Scientist: The target is a protein-tyrosine-phosphatase from Pseudomonadota: MIMGTRSVKRILFVCMGNICRSPSAEGVFRHVLAASAPDLQIEIDSAGTHDYHVGAPPDRRSIEAARRRGIDLSALRARRVAAEDFDRYDLILAMDEENLQELRRRAPAIHHERIRLMMEYAPHASSRFVPDPYYGGAQGFEEVLDLLEEAAQGLLAELRTMR

The starting minibinder is: RREERRRERFREYEADYYYARHYMQTRQFRRKSPEERIRHYARALEIFYEALEEEDFDPEEKERLLRYIREILEALLRFLEEIFR

Co-folded model of the target and the binder:
Amino acid sequence: MIMGTRSVKRILFVCMGNICRSPSAEGVFRHVLAASAPDLQIEIDSAGTHDYHVGAPPDRRSIEAARRRGIDLSALRARRVAAEDFDRYDLILAMDEENLQELRRRAPAIHHERIRLMMEYAPHASSRFVPDPYYGGAQGFEEVLDLLEEAAQGLLAELRTMR
Amino acid sequence: RREERRRERFREYEADYYYARHYMQTRQFRRKSPEERIRHYARALEIFYEALEEEDFDPEEKERLLRYIREILEALLRFLEEIFR
């Protein structure tokens, strides 16, 4: 049960800097919705646990990798998770355990069940988290997108069973 | 105008430094092999060394970049001491 009996209408994707993983997750899931469930009206956004890159576009390597898959991230801008996000979003998806712990440290305890790992929606994937590709090679950015596409499909499937 | 663009570029390097410092403290980074961790330290050093060589930063900005490079080097040395202990 993704969120008990509550309808999920607003989803926030979160990583550390909001320049690689979480904007990619936002773009991938928006793409999946447009292709497979255009009738679902899901508000999608992304944010970072930290403010190092606030205002910046996504990492050029993430933009390029996503573009090769038909996904345009170039208009997105990094922001930090705000206190109101914990009330506004029905589901908040962390890219890794460090992101998850930081979100739960900041969030009121009543909202902790809304904060989950992205890869929970890809239980058969090769990784339990979405690795930070920032200092890795180009293959890391493709690996991130592979994981996110798998998780996005699982997330959509879960949302459909709860309707 | 030209000075403002230089200062903006400098702030971008500072953002990269603080991001790198935080990333190298994560469990995700600590689980990487020693060889991969060394590669990440080397990449971070390369970024800031290239900034010193290629940018027209003023002396105070250059001194801060050198301080960032020193801190990355010190972190690398501490890591190497751990694996050769």

Colleague: All the structures and binding effects we discuss are computed predictions, not measurements.

Scientist: Is it correct that the binder's Lys32→Ala variant outperforms the starting design?

Colleague: Yes, it is predicted to bind better, and it becomes the incumbent. The starting design has no reliable placement on the target, whereas this one does. Ala32 sits in a binder loop with no lasting target contact, so the contacts don't explain the gain.

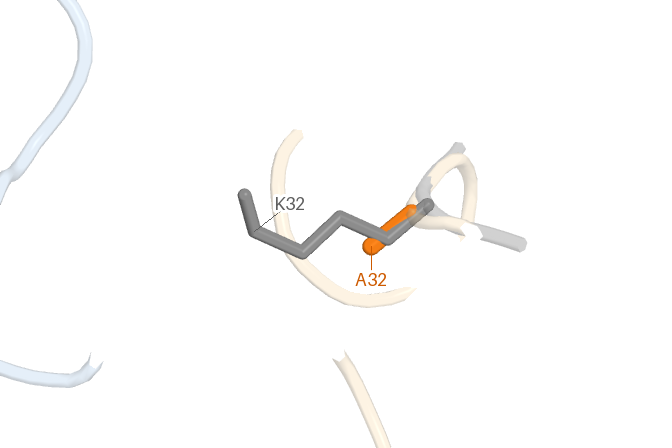
Lys32→Ala, with the old side chain gray and the new one orange; target residues, blue in close-ups, are too distant to appear here. Here and below, any dashes link polar atoms that lie close in one sampled model; the discussion ignores those that don't recur across predictions.

Scientist: How does Tyr18→Gln/Gln28→Trp alter the interaction?

Colleague: The predicted interaction is diminished, so the incumbent stays. Its Tyr18, in helix 1, rests against target Tyr52. Its Gln28, in helix 2, lies against target Pro131 and Asp132 and hydrogen-bonds to the Asp132 backbone. The variant cannot be placed confidently, perhaps because it gives up aromatic packing, that hydrogen bond, or both.

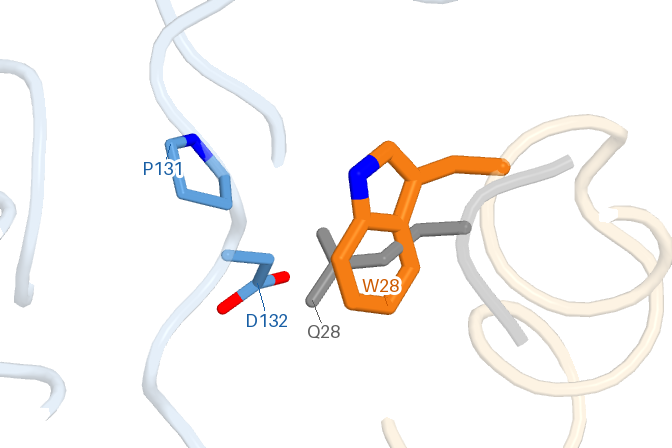
Gln28→Trp beside target Pro131 and Asp132.

Scientist: Would Tyr19→Phe/Arg27→His be expected to raise or lower binding?

Colleague: Lower it, most likely, and neither is kept. Binder Tyr19, in helix 1, nestles among target Met16, Tyr52, His53, Tyr134 and Tyr135 and hydrogen-bonds to Asp132. Binder Arg27, in helix 2, forms a salt bridge with target Glu97 and a backbone hydrogen bond to Glu98. Phenylalanine lacks the hydroxyl, and histidine is short and mostly neutral; either could explain why the variant has no dependable pose.

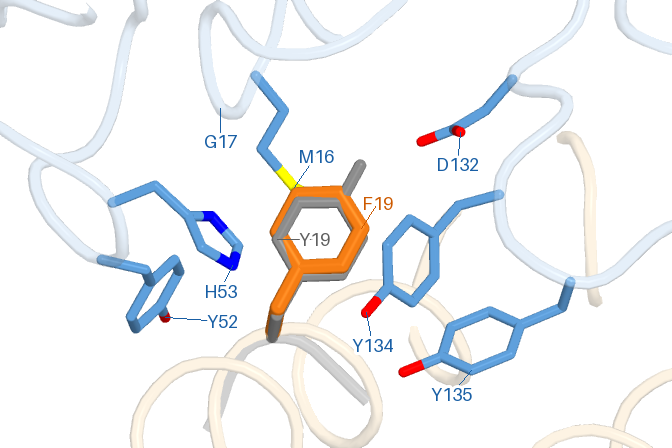
Tyr19→Phe among target Met16, Tyr52, His53, Asp132, Tyr134 and Tyr135.

Scientist: Is binding gained or reduced with Ala15→Thr/Gln28→Asn?

Colleague: Greatly reduced in the prediction, so the incumbent stands. Its Ala15, in helix 1, touches target Tyr52, where branched threonine may crowd. Asparagine keeps the amide of binder Gln28 but is a carbon shorter, and may not reach the target's Asp132 backbone. The variant's docking is too uncertain to check either idea.

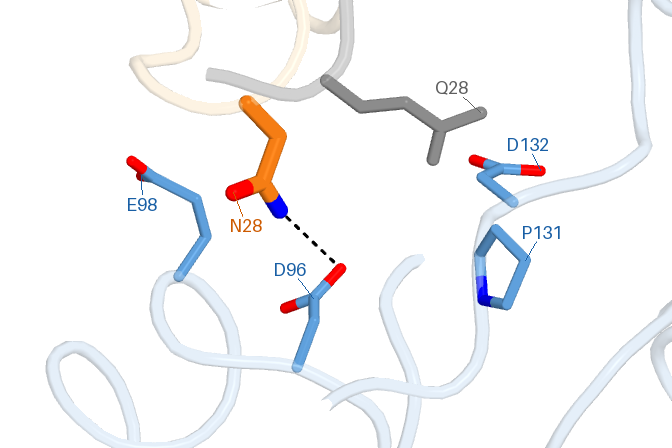
Gln28→Asn with target Asp96, Glu98, Pro131 and Asp132.

Scientist: Does Ala15→Glu/Gln28→Phe outperform the incumbent?

Colleague: No, it is predicted to underperform badly, with no clear binding mode, and is dropped. Glutamate brings bulk and charge where a methyl group met target Tyr52. Phenylalanine might cover target Pro131, but its ring cannot supply glutamine's hydrogen bond.

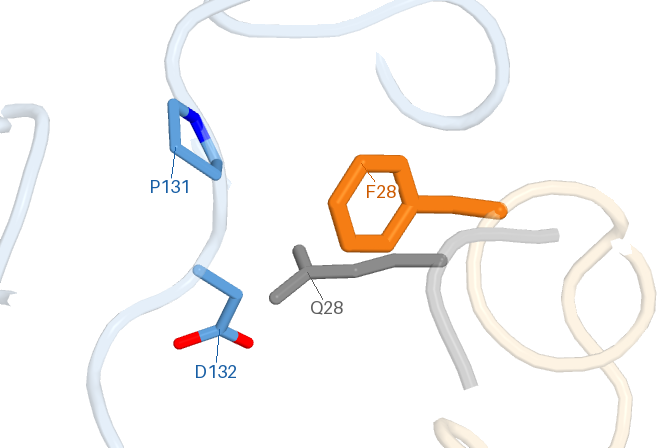
Gln28→Phe near target Pro131 and Asp132.

Scientist: What does Gln28→Glu/Glu54→Asp do to the interaction?

Colleague: The modelled interaction weakens and the placement becomes unreliable, so both are discarded. Binder Glu54, in helix 3, has no persistent target contact, which makes position 28 the likelier cause. Glutamate has glutamine's shape, but cannot donate a hydrogen bond and would put negative charge beside target Asp132.

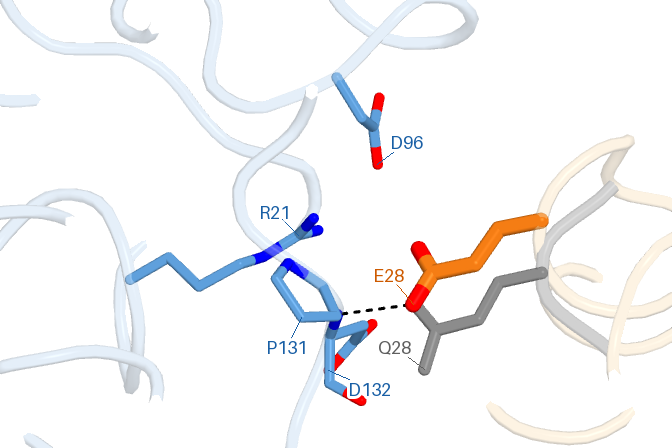
Gln28→Glu with target Arg21, Asp96, Pro131 and Asp132.

Scientist: Should Tyr23→Phe/Gln28→Met raise or lower binding?

Colleague: Lower it, by the prediction, leaving the incumbent in place. Its Tyr23, in helix 1, leans on target Asp132 and Tyr135. Both replacements remove polar groups near that aspartate, so similar bulk alone may be insufficient. The variant has no trustworthy pose from which to read new contacts.

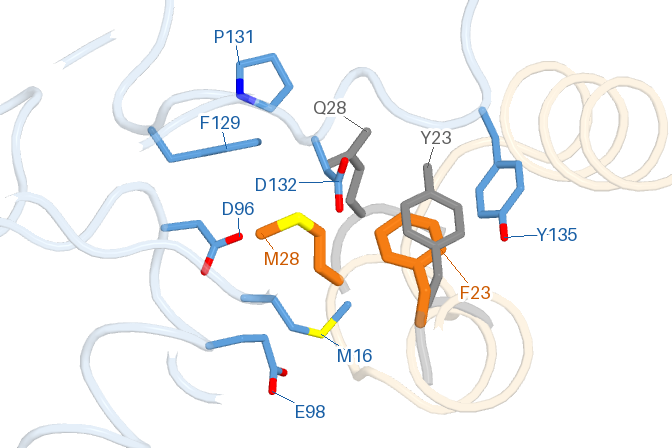
Tyr23→Phe/Gln28→Met with target residues including Pro131, Asp132 and Tyr135.

Scientist: Is binding gained or reduced with Glu3→Arg/Tyr68→Lys?

Colleague: Neither; predicted binding is about the same, and the pair is not adopted. These binder positions, in helices 1 and 4, make no sustained target contact before or after, which may be why the added positive charge matters little.

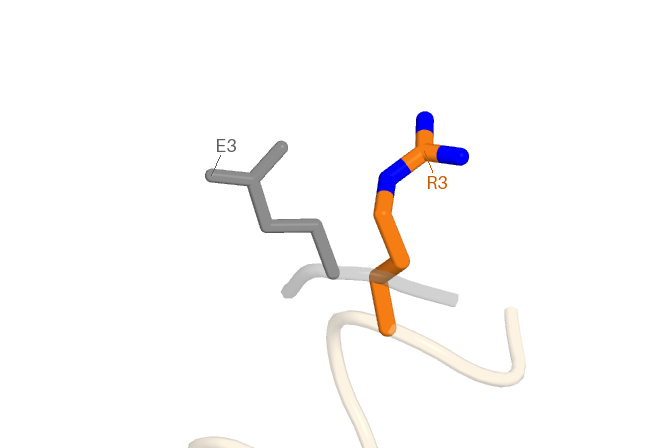
Glu3→Arg, with no target residue near enough to draw.

Scientist: Is it correct that Ala20→Leu/Gln28→His beats the incumbent?

Colleague: No, its computed binding is far worse and its docking unresolved, so it is set aside. Binder Ala20, in helix 1, sits against target Tyr135, where leucine may not fit. Histidine can donate a hydrogen bond, but its rigid ring may miss the target backbone that glutamine reaches.

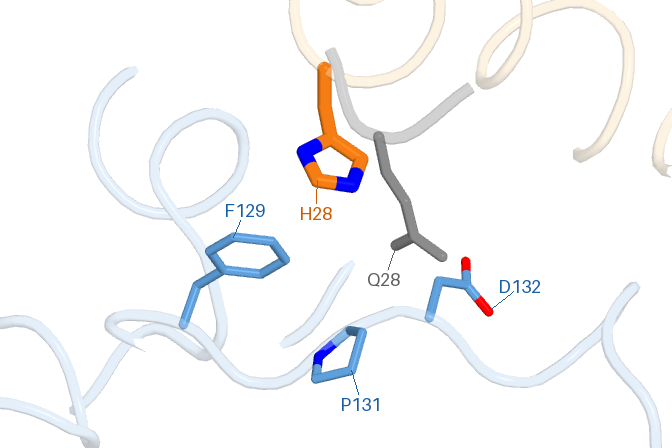
Gln28→His beside target Phe129, Pro131 and Asp132.

Scientist: How does Ala15→Lys/Ala20→Val change the interaction?

Colleague: It is predicted to be diminished, and the incumbent remains. The binder's alanines meet target Tyr52 and Tyr135 respectively, and with both enlarged no convincing pose emerges. I infer that helix 1 has little spare room at one or both positions.

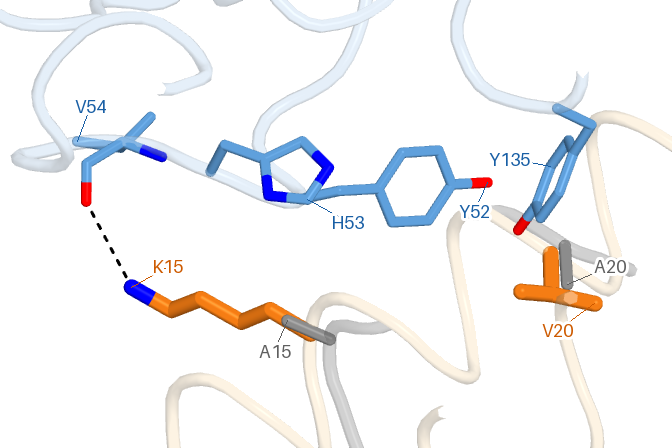
Ala15→Lys/Ala20→Val with target Tyr52, His53, Val54 and Tyr135.

Scientist: Would you expect Tyr18→Ile/Gln28→His to raise or lower binding?

Colleague: Lower it sharply, the prediction says, so neither carries forward. The binder gives up the ring against target Tyr52 and the amide bonded to Asp132, and its placement is uncertain. Both steps containing His28 fare very poorly, which casts suspicion on it without isolating it.

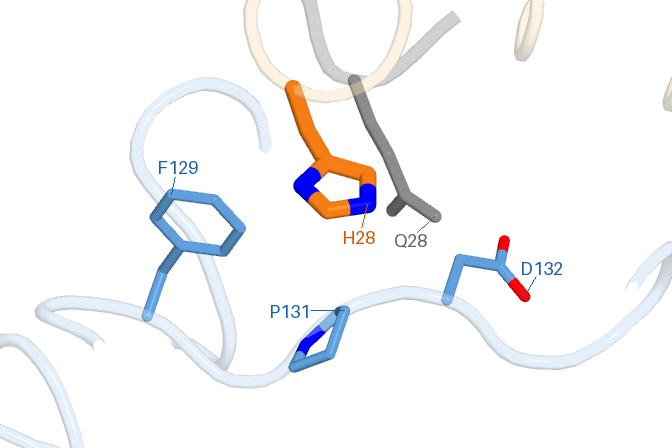
Gln28→His near target Phe129, Pro131 and Asp132.

Scientist: Is binding gained or reduced with Ala15→Gly/His22→Gln?

Colleague: Gained, by a large predicted margin, making this the incumbent. Binder Gly15 only grazes target Tyr52 and His53. Gln22, also in helix 1, meets target Met16, His50 and Tyr52 just as histidine did, while binder Ala20 loses contact with target Tyr135. Less bulk and a flexible amide may let the helix settle better, but the contacts don't explain so large a gain or say which replacement deserves credit.

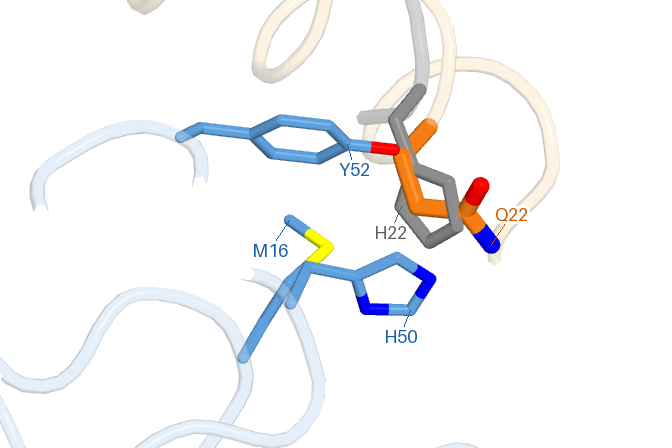
His22→Gln against target Met16, His50 and Tyr52.

Scientist: Does Asp16→Asn/Gln28→Met outperform that new incumbent?

Colleague: No, it is predicted to fall far short and is rejected. Binder Asp16, in helix 1, hydrogen-bonds to target His53 and Tyr134. This step changes that residue while removing the Gln28 amide, and either could be why the binder no longer docks reliably.

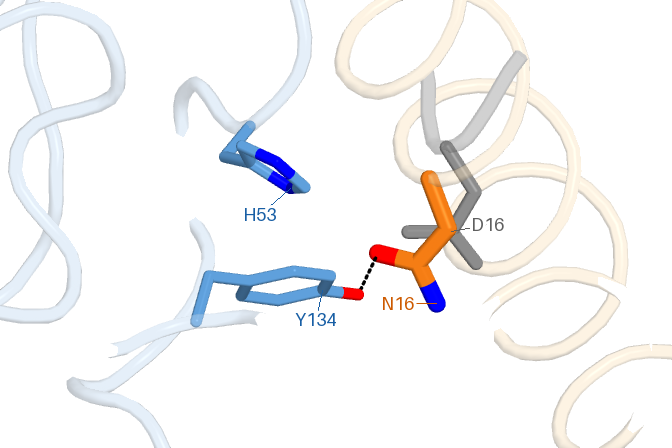
Asp16→Asn beside target His53 and Tyr134.

Scientist: How does Asp16→Asn/Met24→Phe alter the interaction?

Colleague: The modelled interaction is enhanced, and both join the incumbent. Binder Asn16 loses aspartate's hydrogen bonds and merely brushes target His53, Tyr134 and Tyr135. Binder position 24, in helix 1, has no stable contact with either side chain. The contacts leave the gain unexplained, but tolerance of Asn16 here points toward Gln28→Met as the previous step's problem.

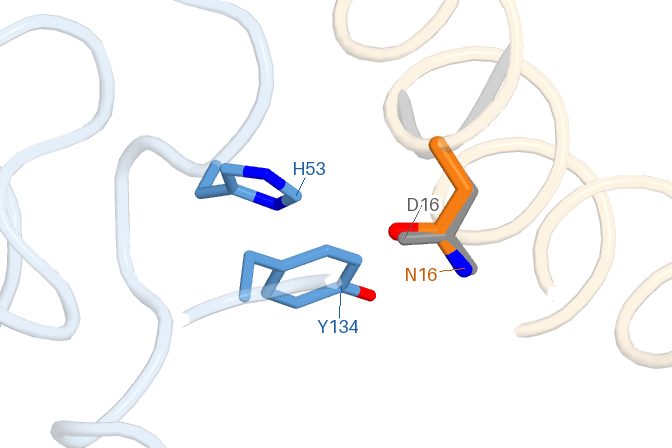
Asp16→Asn with target His53 and Tyr134.

Scientist: Should Tyr18→Leu/His40→Gln raise or lower binding?

Colleague: Raise it, according to the prediction, and both are kept. Binder Leu18 preserves the packing against target Tyr52, so a ring seems unnecessary there. Binder Gln40, in helix 3, lies against target Tyr135 as histidine did, and binder Arg43 gains a hydrogen bond to that tyrosine's backbone. That bond may contribute, though neither replacement can claim it alone.

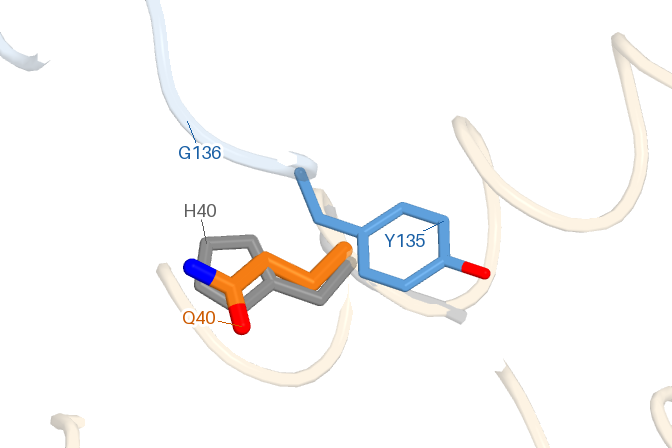
His40→Gln near target Tyr135 and Gly136.

Scientist: Is binding gained or reduced with Leu18→Trp/Tyr23→Ile?

Colleague: Predicted binding is much reduced, so the incumbent holds. Binder Trp18 still meets target Tyr52, while Ile23 keeps target Tyr135 but trades Asp132 for Tyr134. Binder Ala20 and Phe24 now touch target Tyr135, yet binder Tyr19 loses target Gly17 and Tyr135, and binder Ile47 loses target Tyr134. The new contacts apparently cannot compensate for a less snugly seated Tyr19.

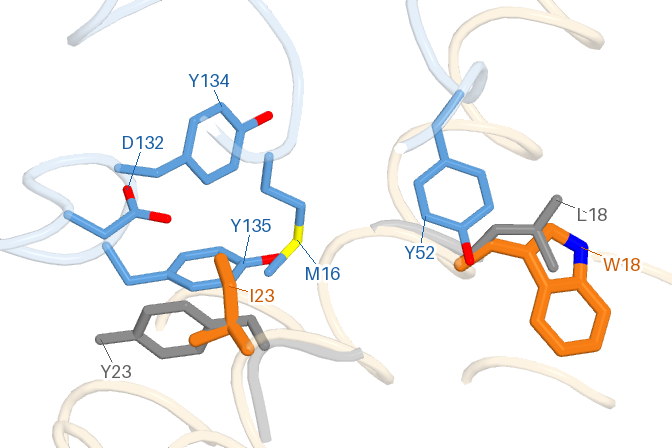
Leu18→Trp/Tyr23→Ile with target Met16, Tyr52, Asp132, Tyr134 and Tyr135.

Scientist: Which design is best overall?

Colleague: The one carrying Ala15→Gly/Asp16→Asn/Tyr18→Leu/His22→Gln/Met24→Phe/Lys32→Ala/His40→Gln. It has a confidently modelled interface and is predicted to bind far better than the start. Its sequence is: RREERRRERFREYEGNYLYARQYFQTRQFRRASPEERIRQYARALEIFYEALEEEDFDPEEKERLLRYIREILEALLRFLEEIFR

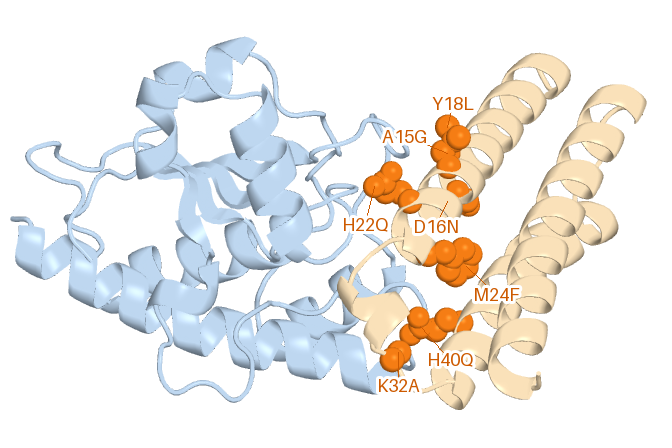
The final complex, with the target pale blue, the binder pale orange and side chains that differ from the start as orange spheres.

Scientist: What does this target want from a binder?

Colleague: The predictions favor tyrosine at binder position 19, surrounded by target Met16, Gly17, Tyr52, His53, Tyr134 and Tyr135 and hydrogen-bonded to Asp132. They also favor keeping binder Tyr23 against that aspartate, Gln28 bonded to its backbone, and positively charged Arg27 paired with target Glu97 and Glu98, the latter also touching binder Thr26.

On one flank, binder Leu18 offers target Tyr52 a moderate hydrophobic side chain, and Gln22 lays a neutral amide beside it. On the other, binder Gln40, Arg43, Ala44 and Ile47 cover the target stretch from Tyr134 to Gly136 with packing and a backbone hydrogen bond.

The predictions argue against replacing binder Gln28, enlarging positions 15 and 20, or stripping the polar groups from Tyr19, Tyr23 and Arg27. Because those replacements all come in pairs, each preference is an inference, with Gln28 the most consistently supported.